# Mutations in a minibinder designed against NusB

The starting design is a 68-residue minibinder that sits against the transcription antitermination protein NusB from Thiotrichaceae. All structures and binding effects described here are computed predictions, not laboratory measurements.

Target: MAKISPQQAYVAQRRVARKLSLMAMYQWQINAESFADIYTYYQVDESMASDLRKADNEYFKVLTETAMRDADDLDEKLIPFLDRPLDQIGPIEHAVLMLGLIELRDYPEVSFKTAVNEWVNLCKKFGPEQSFKFVNGVLDKLGTELRPHEKTAS

Starting design: NEEMEELVSQFKAALRKFLRGPKKGGKMPKSLDEIFEVLGWNEEEQEMVRERRRERLRELRRENREEQ

Folding the sequences together gives this model.
């Protein structure tokens, strides 16, 4: 049996935190639920509680609360990089873009490539077919502006 | 308004069923319309929830911006 290193556990915990942040932002936008109500639901629902136990809960909370707090500023920053009006962006794509922007802006320990890949993969899994291509293009442009010293957005 | 509260409750419950899917989850509804279809709602019911959601989300965005 393979053992999980501390670094592998750290990465896995943050990956689950990103997924929970996406789901929370989706619920916030689609159903107009507060973070407090969403978090309470995650604690009592068997499936969501399982993810909470696996996640880096502090990262989940900080990503989600930052996105909710900064939502207007994030939207304003996103708009110049979009090829369509914001109201034509689906809720999964919109949430991924907001969270991806926060990670690129605020978390230099996460590389440009890692941030883009993680958020694009979540959009591929949960979003409409082919929507991940749009998200990839926008995050690449954002990362090039926010991370000018990181060579090549590969 | 009891009718509005009941519609909102039904919408929330329908959305939560998508969240409780398989361990890996599945595709999330891409719009309110997909959830309205699952509920079988008419145009009047849909519009009541759209307006309530729009108003509530505007309030949440303001409240979140002001929280510490």
């Amino acid at each position: 049996m393979a053992k999980i290193s501390p670094q592998q556990a750290y990465v896995a915990q943050r990956r689950v935190a990103r997924k929970l942040s996406l789901m929370a932002m989706y619920q916030w936008q689609i159903n107009a639920e507060s973070f407090a109500d969403i978090y309470t639901y995650y604690q009592v629902d068997e499936s969501m509680a399982s993810d909470l136990r696996k996640a880096d809960n502090e990262y989940f909370k900080v990503l989600t609360e930052t996105a909710m707090r900064d939502a207007d500023d994030l939207d304003e920053k996103l708009i110049p990089f979009l090829d369509r009006p914001l109201d034509q962006i689906g809720p999964i794509e919109h949430a991924v873009l907001m969270l991806g922007l926060i990670e690129l802006r605020d978390y230099p320990e996460v590389s440009f490539k890692t941030a883009v890949n993680e958020w694009v993969n979540l959009c591929k899994k949960f979003g409409p077919e082919q929507s991940f291509k749009f998200v990839n293009g926008v995050l690449d442009k954002l990362g090039t502006e926010l991370r000018p010293h990181e060579k090549t957005a590969s | 308004n009891e009718e509005m509260e009941e519609l909102v409750s039904q919408f929330k419950a329908a959305l939560r069923k998508f969240l409780r899917g398989p361990k890996k989850g599945g595709k999330m509804p891409k719009s309110l319309d997909e959830i309205f279809e699952v509920l079988g709602w008419n145009e009047e019911e849909q519009e009541m929830v759209r307006e309530r959601r729009r108003e509530r989300l505007r309030e949440l965005r303001r409240e979140n911006r002001e929280e510490q």

The binder's three helices gather around the target segment from Tyr26 to Ser34, where a helix ends in a loop. The binder loop after helix 1 lays Met28 among hydrophobic target side chains, and helix 3 extends to the target's acidic Asp72 and Asp75. Each candidate is made from the best design so far, the parent, and its mutations are discarded unless stated otherwise.

1. For binding to the target, leucine in place of Met28 is predicted to be strongly detrimental. Methionine rests against target Met23, Tyr26, Ile92 and Phe126, whereas the candidate has no reliable placement. Leucine is also hydrophobic, and the contacts do not explain the loss.

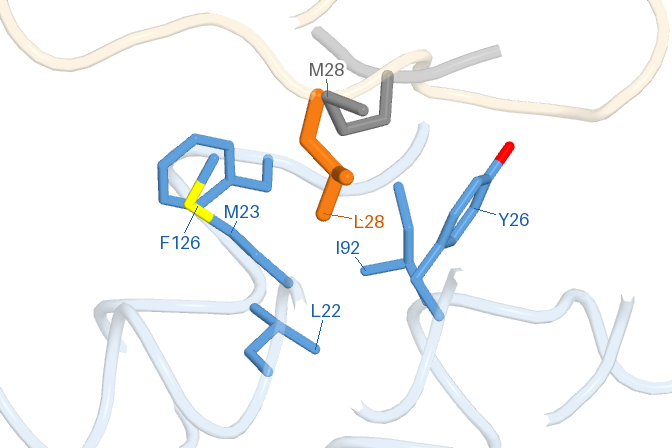
Leucine (orange) in place of Met28 (gray), with target Met23, Tyr26, Ile92 and Phe126 in blue. Each close-up shows one of several predicted models, with close polar atoms joined by dashes; the text counts only contacts that most of the models share.

2. Isoleucine in place of Leu15 with glutamate in place of Met28 is computed to be highly unfavorable for binding. Leu15 normally meets target Tyr26, Ile30 and Asn31, but no dependable complex forms. A charge in the hydrophobic patch around position 28 is a plausible cause, although neither mutation is isolated.

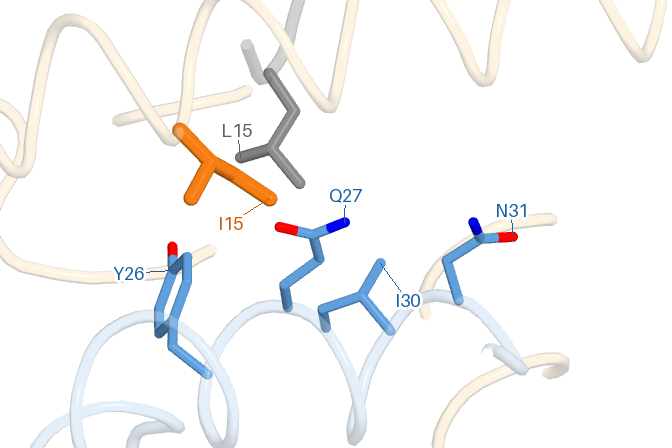
Isoleucine in place of Leu15, beside target Tyr26, Ile30 and Asn31.

3. With glutamate in place of Lys27 and alanine in place of Arg53, the candidate is predicted to be a much weaker binder than the parent. Lys27 hydrogen-bonds to the target backbone at Lys124 and Gly127, as does Arg53 at Gln29 and Ile30. Neither replacement side chain can donate such bonds, but the uncertain placement leaves the cause open.

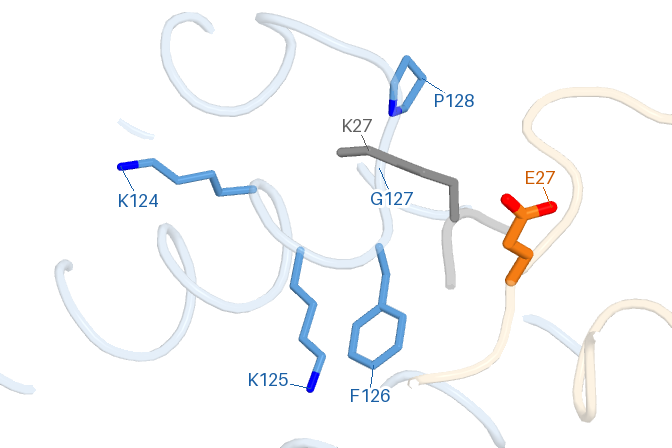
Glutamate in place of Lys27, overlaid on the parent's pose near target Lys124 and Gly127.

4. Were the binder to take on asparagine in place of Met28 and lysine in place of Arg61, the expected result would be a large loss of binding. Arg61 touches target Trp28 and Ala71 and forms salt bridges with Asp72 and Asp75. The complex is unresolved, perhaps because lysine lacks arginine's broad guanidinium group, or because asparagine is too polar for the hydrophobic patch.

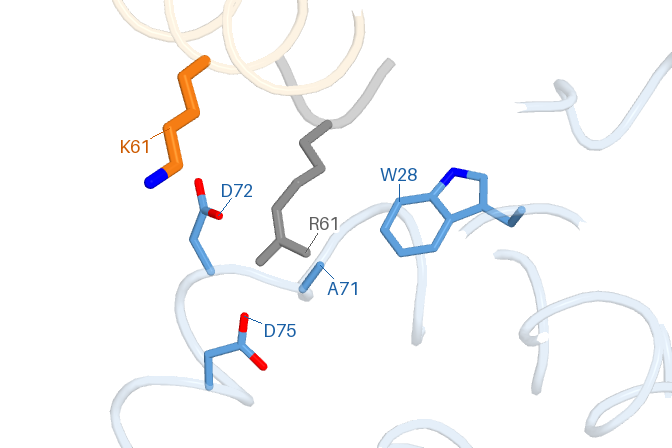
Lysine in place of Arg61, overlaid on the parent's pose near target Trp28, Asp72 and Asp75.

5. Phenylalanine in place of Leu32 is flagged for a large predicted loss of affinity. Leu32, on helix 2, leans on target Ile30, and the candidate cannot be positioned reliably. A rigid aromatic ring may fit this spot poorly.

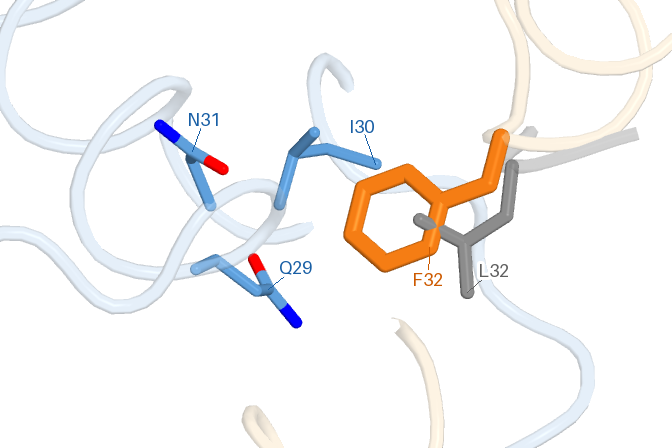
Phenylalanine in place of Leu32, overlaid on the parent's pose near target Ile30.

6. With isoleucine in place of both Leu15 and Leu57, engagement with the target is predicted to fade. Position 15 keeps its partners, but position 57 trades its packing against target Trp28 and Gln29 for glancing contact with Gln29 and Ala32. This suggests a poorer fit on helix 3, though the two mutations are not separated.

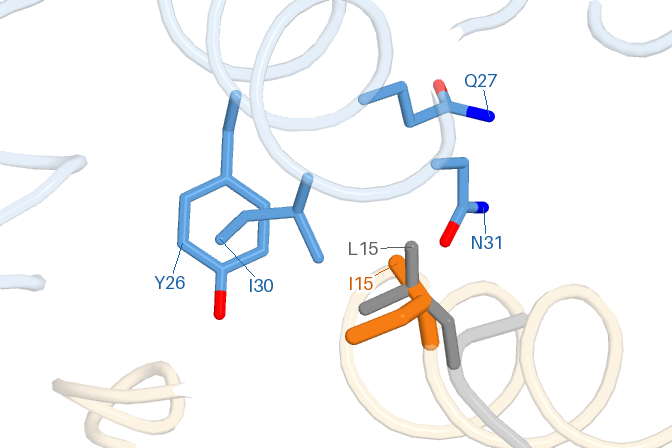
Isoleucine in place of Leu15, beside target Tyr26, Ile30 and Asn31.

7. Aspartate in place of Leu19 is modelled as severely detrimental to binding. The helix 1 leucine lies against target Gln27, and no credible pose remains without it. A short carboxylate probably covers less surface and is costly to shield from water.

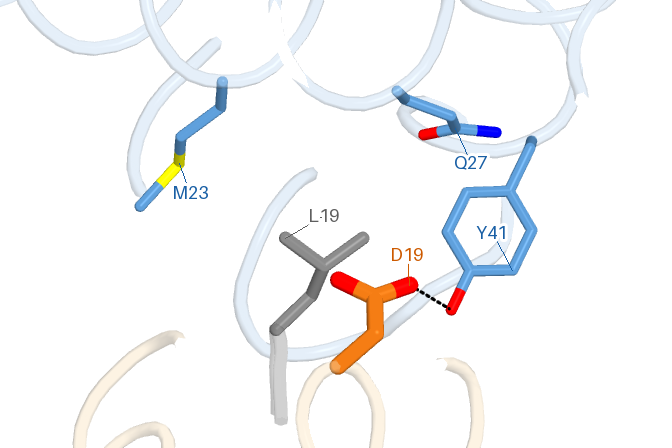
Aspartate in place of Leu19, near target Met23, Gln27 and Tyr41.

8. Valine in place of Lys27 with leucine in place of Arg61 is predicted to be very unfavorable for binding. The new side chains can supply neither the lysine's hydrogen bonds nor the arginine's salt bridges to target Asp72 and Asp75. Either loss could underlie the poorly defined complex.

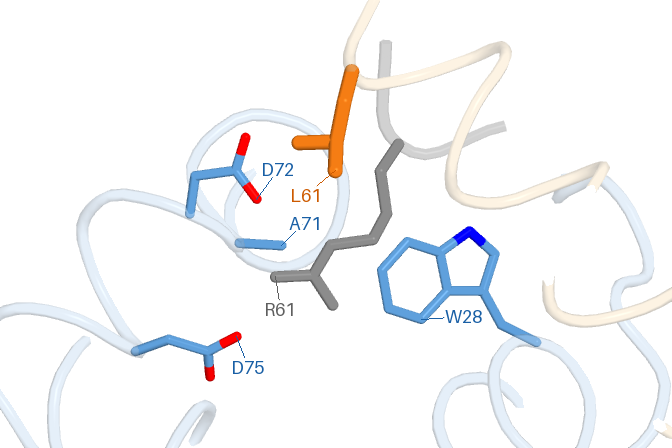
Leucine in place of Arg61, overlaid on the parent's pose near target Trp28, Asp72 and Asp75.

9. The candidate with arginine in place of Lys24 and glutamate in place of Arg65 is computed to be a far weaker binder. Lys24 only grazes target Lys125, while Arg65 pairs with target Asp72. Repulsion from that aspartate is a reasonable inference, but there is no trustworthy structure or single mutation to confirm it.

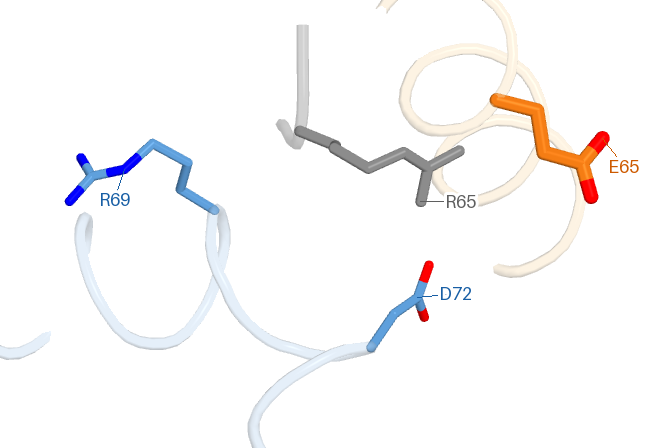
Glutamate in place of Arg65, overlaid on the parent's pose near target Arg69 and Asp72.

10. Were the binder to carry isoleucine in place of Pro29 and glutamine in place of Asn64, predicted binding would fall sharply. The Pro29 backbone hydrogen-bonds to target Tyr26, and Asn64 bonds to target Trp28 while touching Met68. The candidate's placement is doubtful, possibly through a looser loop or an overlong amide side chain.

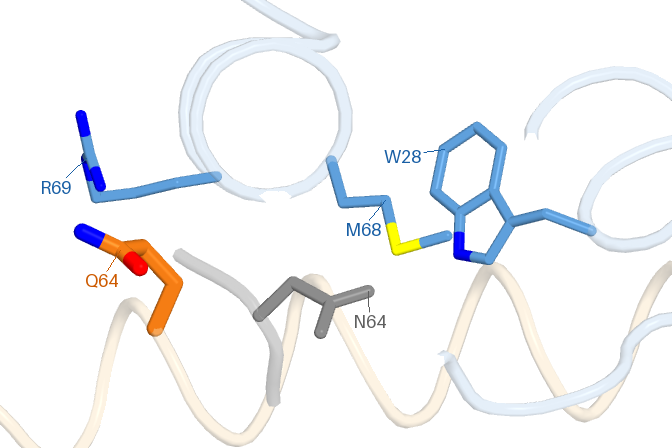
Glutamine in place of Asn64, overlaid on the parent's pose near target Trp28 and Met68.

11. Leucine in place of Arg53 is flagged for a predicted gain in affinity. Hydrogen bonds to the target backbone at Gln29 and Ile30 give way to packing against Asn31. Binder Lys12 gains a bond to the backbone of that asparagine, while Phe11 loses touch with it and Lys27 loses its two hydrogen bonds. Nonpolar packing and the accompanying adjustments appear to outweigh these losses. This candidate becomes the parent.

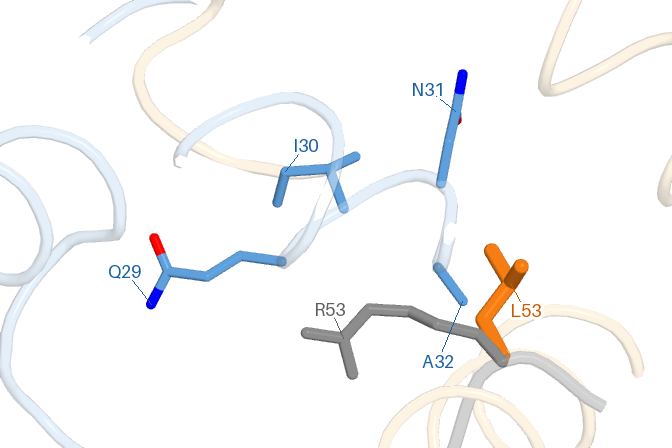
Leucine in place of Arg53, beside target Gln29, Ile30, Asn31 and Ala32.

12. With lysine in place of Leu15, modelled engagement with the target fades markedly. Lysine retains target Asn31 but gives up Tyr26 and Ile30, and the salt bridge from binder Arg16 to target Glu33 disappears. A charge on this largely nonpolar surface seems to unsettle neighboring helix 1 contacts too.

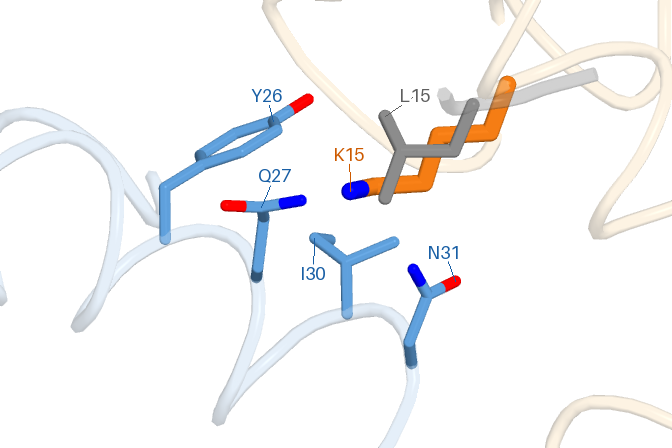
Lysine in place of Leu15, beside target Tyr26, Ile30 and Asn31.

13. For binding to the target, arginine in place of Lys12 with alanine in place of Lys30 is predicted to be highly beneficial. Arg12 keeps the contacts with target Asn31, adds hydrogen bonds to that residue and the Ala32 backbone, and lies against Glu33. Ala30 only brushes target Pro91 and Pro128, where lysine rested on Pro128. The richer network at position 12 may explain the gain, but the credit cannot be divided. Both mutations pass to the new parent.

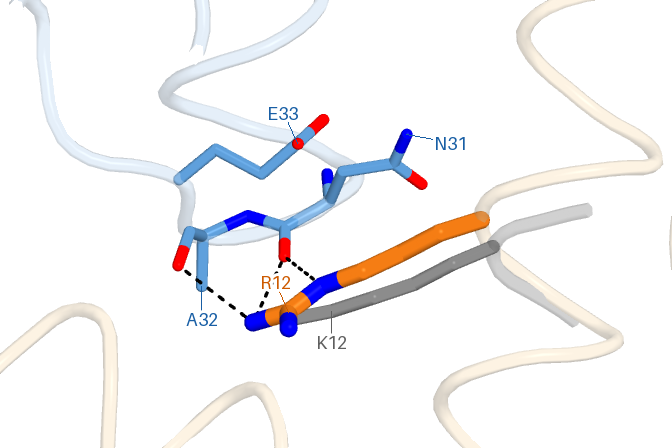
Arginine in place of Lys12, beside target Asn31, Ala32 and Glu33.

14. Phenylalanine in place of Arg12 with aspartate in place of Asn64 is expected to be strongly unfavorable for binding. Phenylalanine cannot reproduce arginine's side-chain bonds to target Asn31 and Ala32, and aspartate brings a charge near target Trp28 and Met68. Either could account for the lack of a reliable complex.

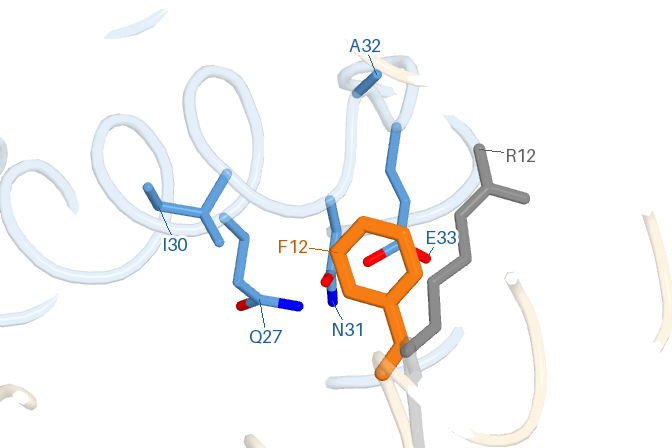
Phenylalanine in place of Arg12, overlaid on the parent's pose near target Asn31, Ala32 and Glu33.

15. With aspartate in place of Phe11 and valine in place of Leu53, the candidate is modelled as a much weaker binder. The original residues cover target Ile30 and Asn31, respectively, and the new pose is uncertain. Both replacements are shorter and one is charged, so lost packing is a plausible cause.

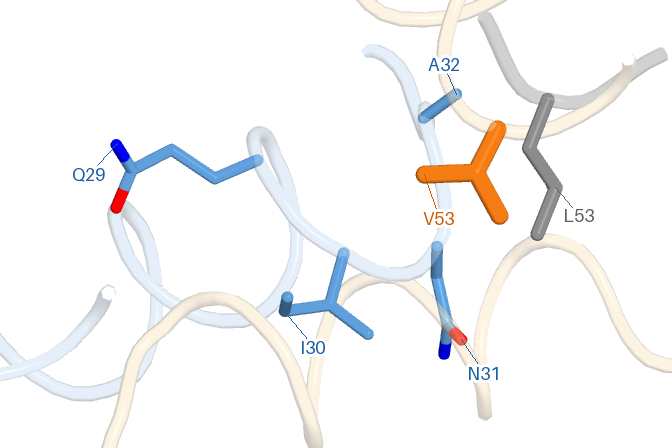
Valine in place of Leu53, overlaid on the parent's pose near target Ile30 and Asn31.

16. Were the binder to take alanine in place of Arg61, the predicted result would be a steep loss of binding. A methyl group cannot replace the packing against target Trp28 or the salt bridges to Asp72 and Asp75, and no convincing pose emerges. This single mutation points to Arg61 as an anchor.

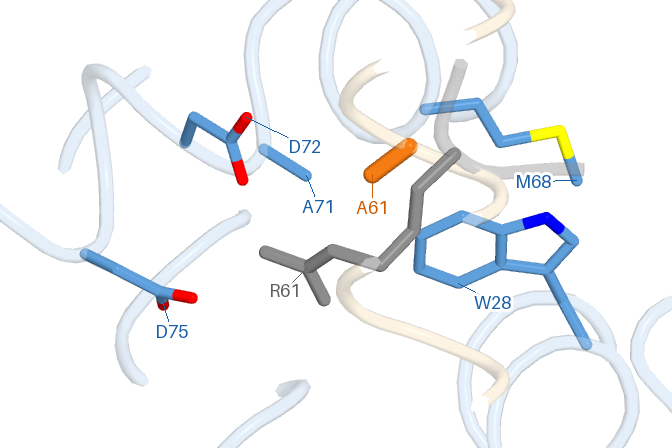
Alanine in place of Arg61, near target Trp28, Asp72 and Asp75.

17. Leucine in place of Met28 with arginine in place of Leu32 is flagged for a computed gain in affinity. Leu28 keeps methionine's packing partners and its backbone bond to target Phe126. Arg32 still touches target Ile30 and adds hydrogen bonds to the Gln29 and Ile30 backbone, which binder Arg53 once engaged. Because Leu28 fares badly in candidate 1, its acceptance here appears to depend on Arg32 or the intervening mutations. The pair is carried forward.

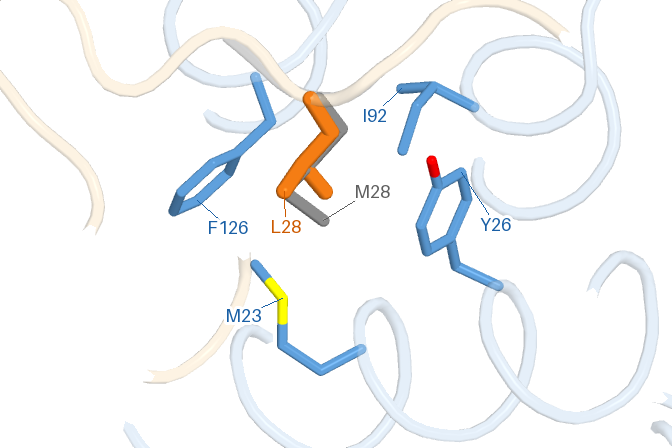
Leucine in place of Met28, among target Met23, Tyr26, Ile92 and Phe126.

18. With isoleucine in place of Leu28 and leucine in place of Pro29, engagement is expected to weaken greatly. Both backbone hydrogen bonds survive, but position 28 loses target Ile92, and binder Lys27 no longer rests on target Gly127. Altered branching or the loss of proline's rigidity may spoil the loop's fit.

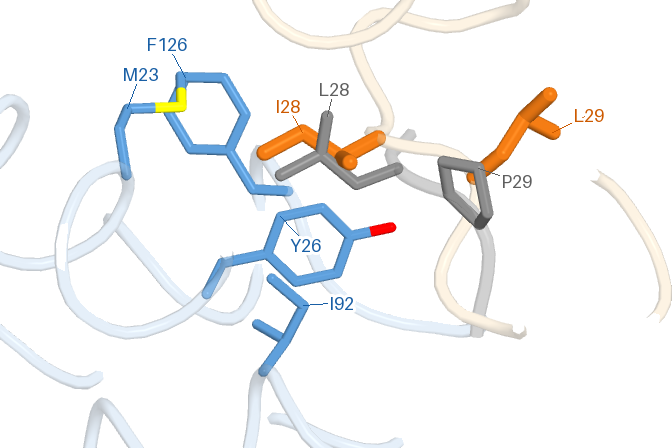
Isoleucine in place of Leu28 and leucine in place of Pro29, near target Met23, Tyr26, Ile92 and Phe126.

19. For binding to the target, threonine in place of Leu15 is predicted to be about neutral. Threonine keeps target Tyr26, Ile30 and Asn31, loses Gln27 and adds a hydrogen bond to Asn31, which may offset the reduced packing. The parent is retained.

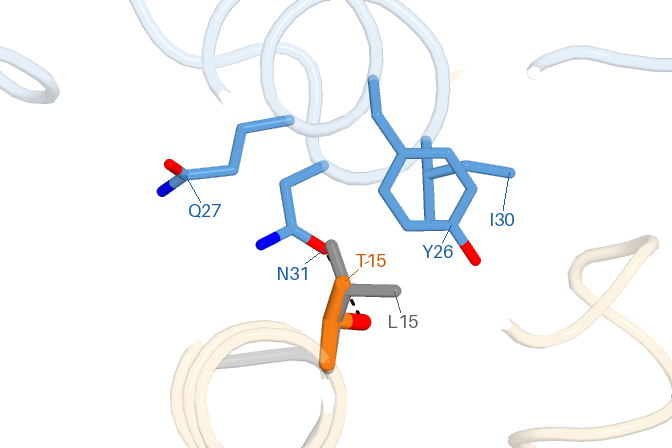
Threonine in place of Leu15, beside target Tyr26, Gln27, Ile30 and Asn31.

The best design overall is candidate 17, which carries Arg12, Leu28, Ala30, Arg32 and Leu53 and is predicted to bind far better than the starting design, with a confidently modelled interface.

Final design: NEEMEELVSQFRAALRKFLRGPKKGGKLPASRDEIFEVLGWNEEEQEMVRERLRERLRELRRENREEQ

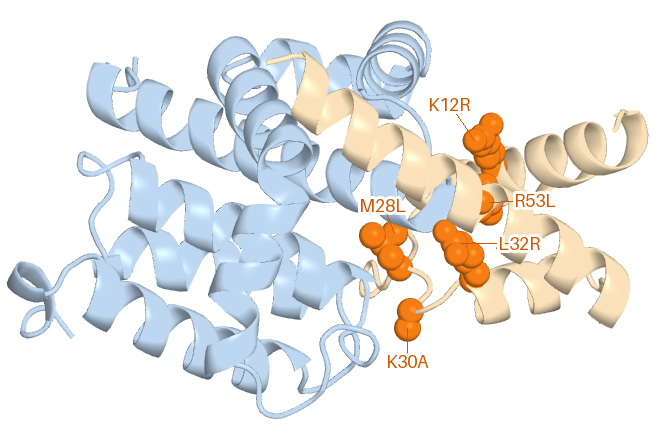
The final complex, with the target in pale blue, the binder in pale orange and the mutated side chains as orange spheres.

The predictions favor a binder that surrounds target Gln29 to Glu33 with both hydrogen-bond donors and nonpolar packing. Binder Arg12 and Arg32, each introduced alongside another mutation, bond to the target backbone, while Phe11, Leu15, Leu19, Leu53 and Leu57 cover this segment and the helical turn before it. Position 15 also accepts threonine. On helix 3, the favored arrangement keeps Arg61, and probably Arg65, facing the target's aspartates. In the binder loop, position 28 suits a hydrophobic side chain that reaches target Ile92, with proline following it: methionine serves, and leucine does so in some backgrounds.

The predictions disfavor lysine at binder position 15, aspartate at 19, phenylalanine at 32 and removal of Arg61. Paired mutations argue, less directly, against polar residues at 28, acidic residues at 11 or 65, and an aromatic ring at 12.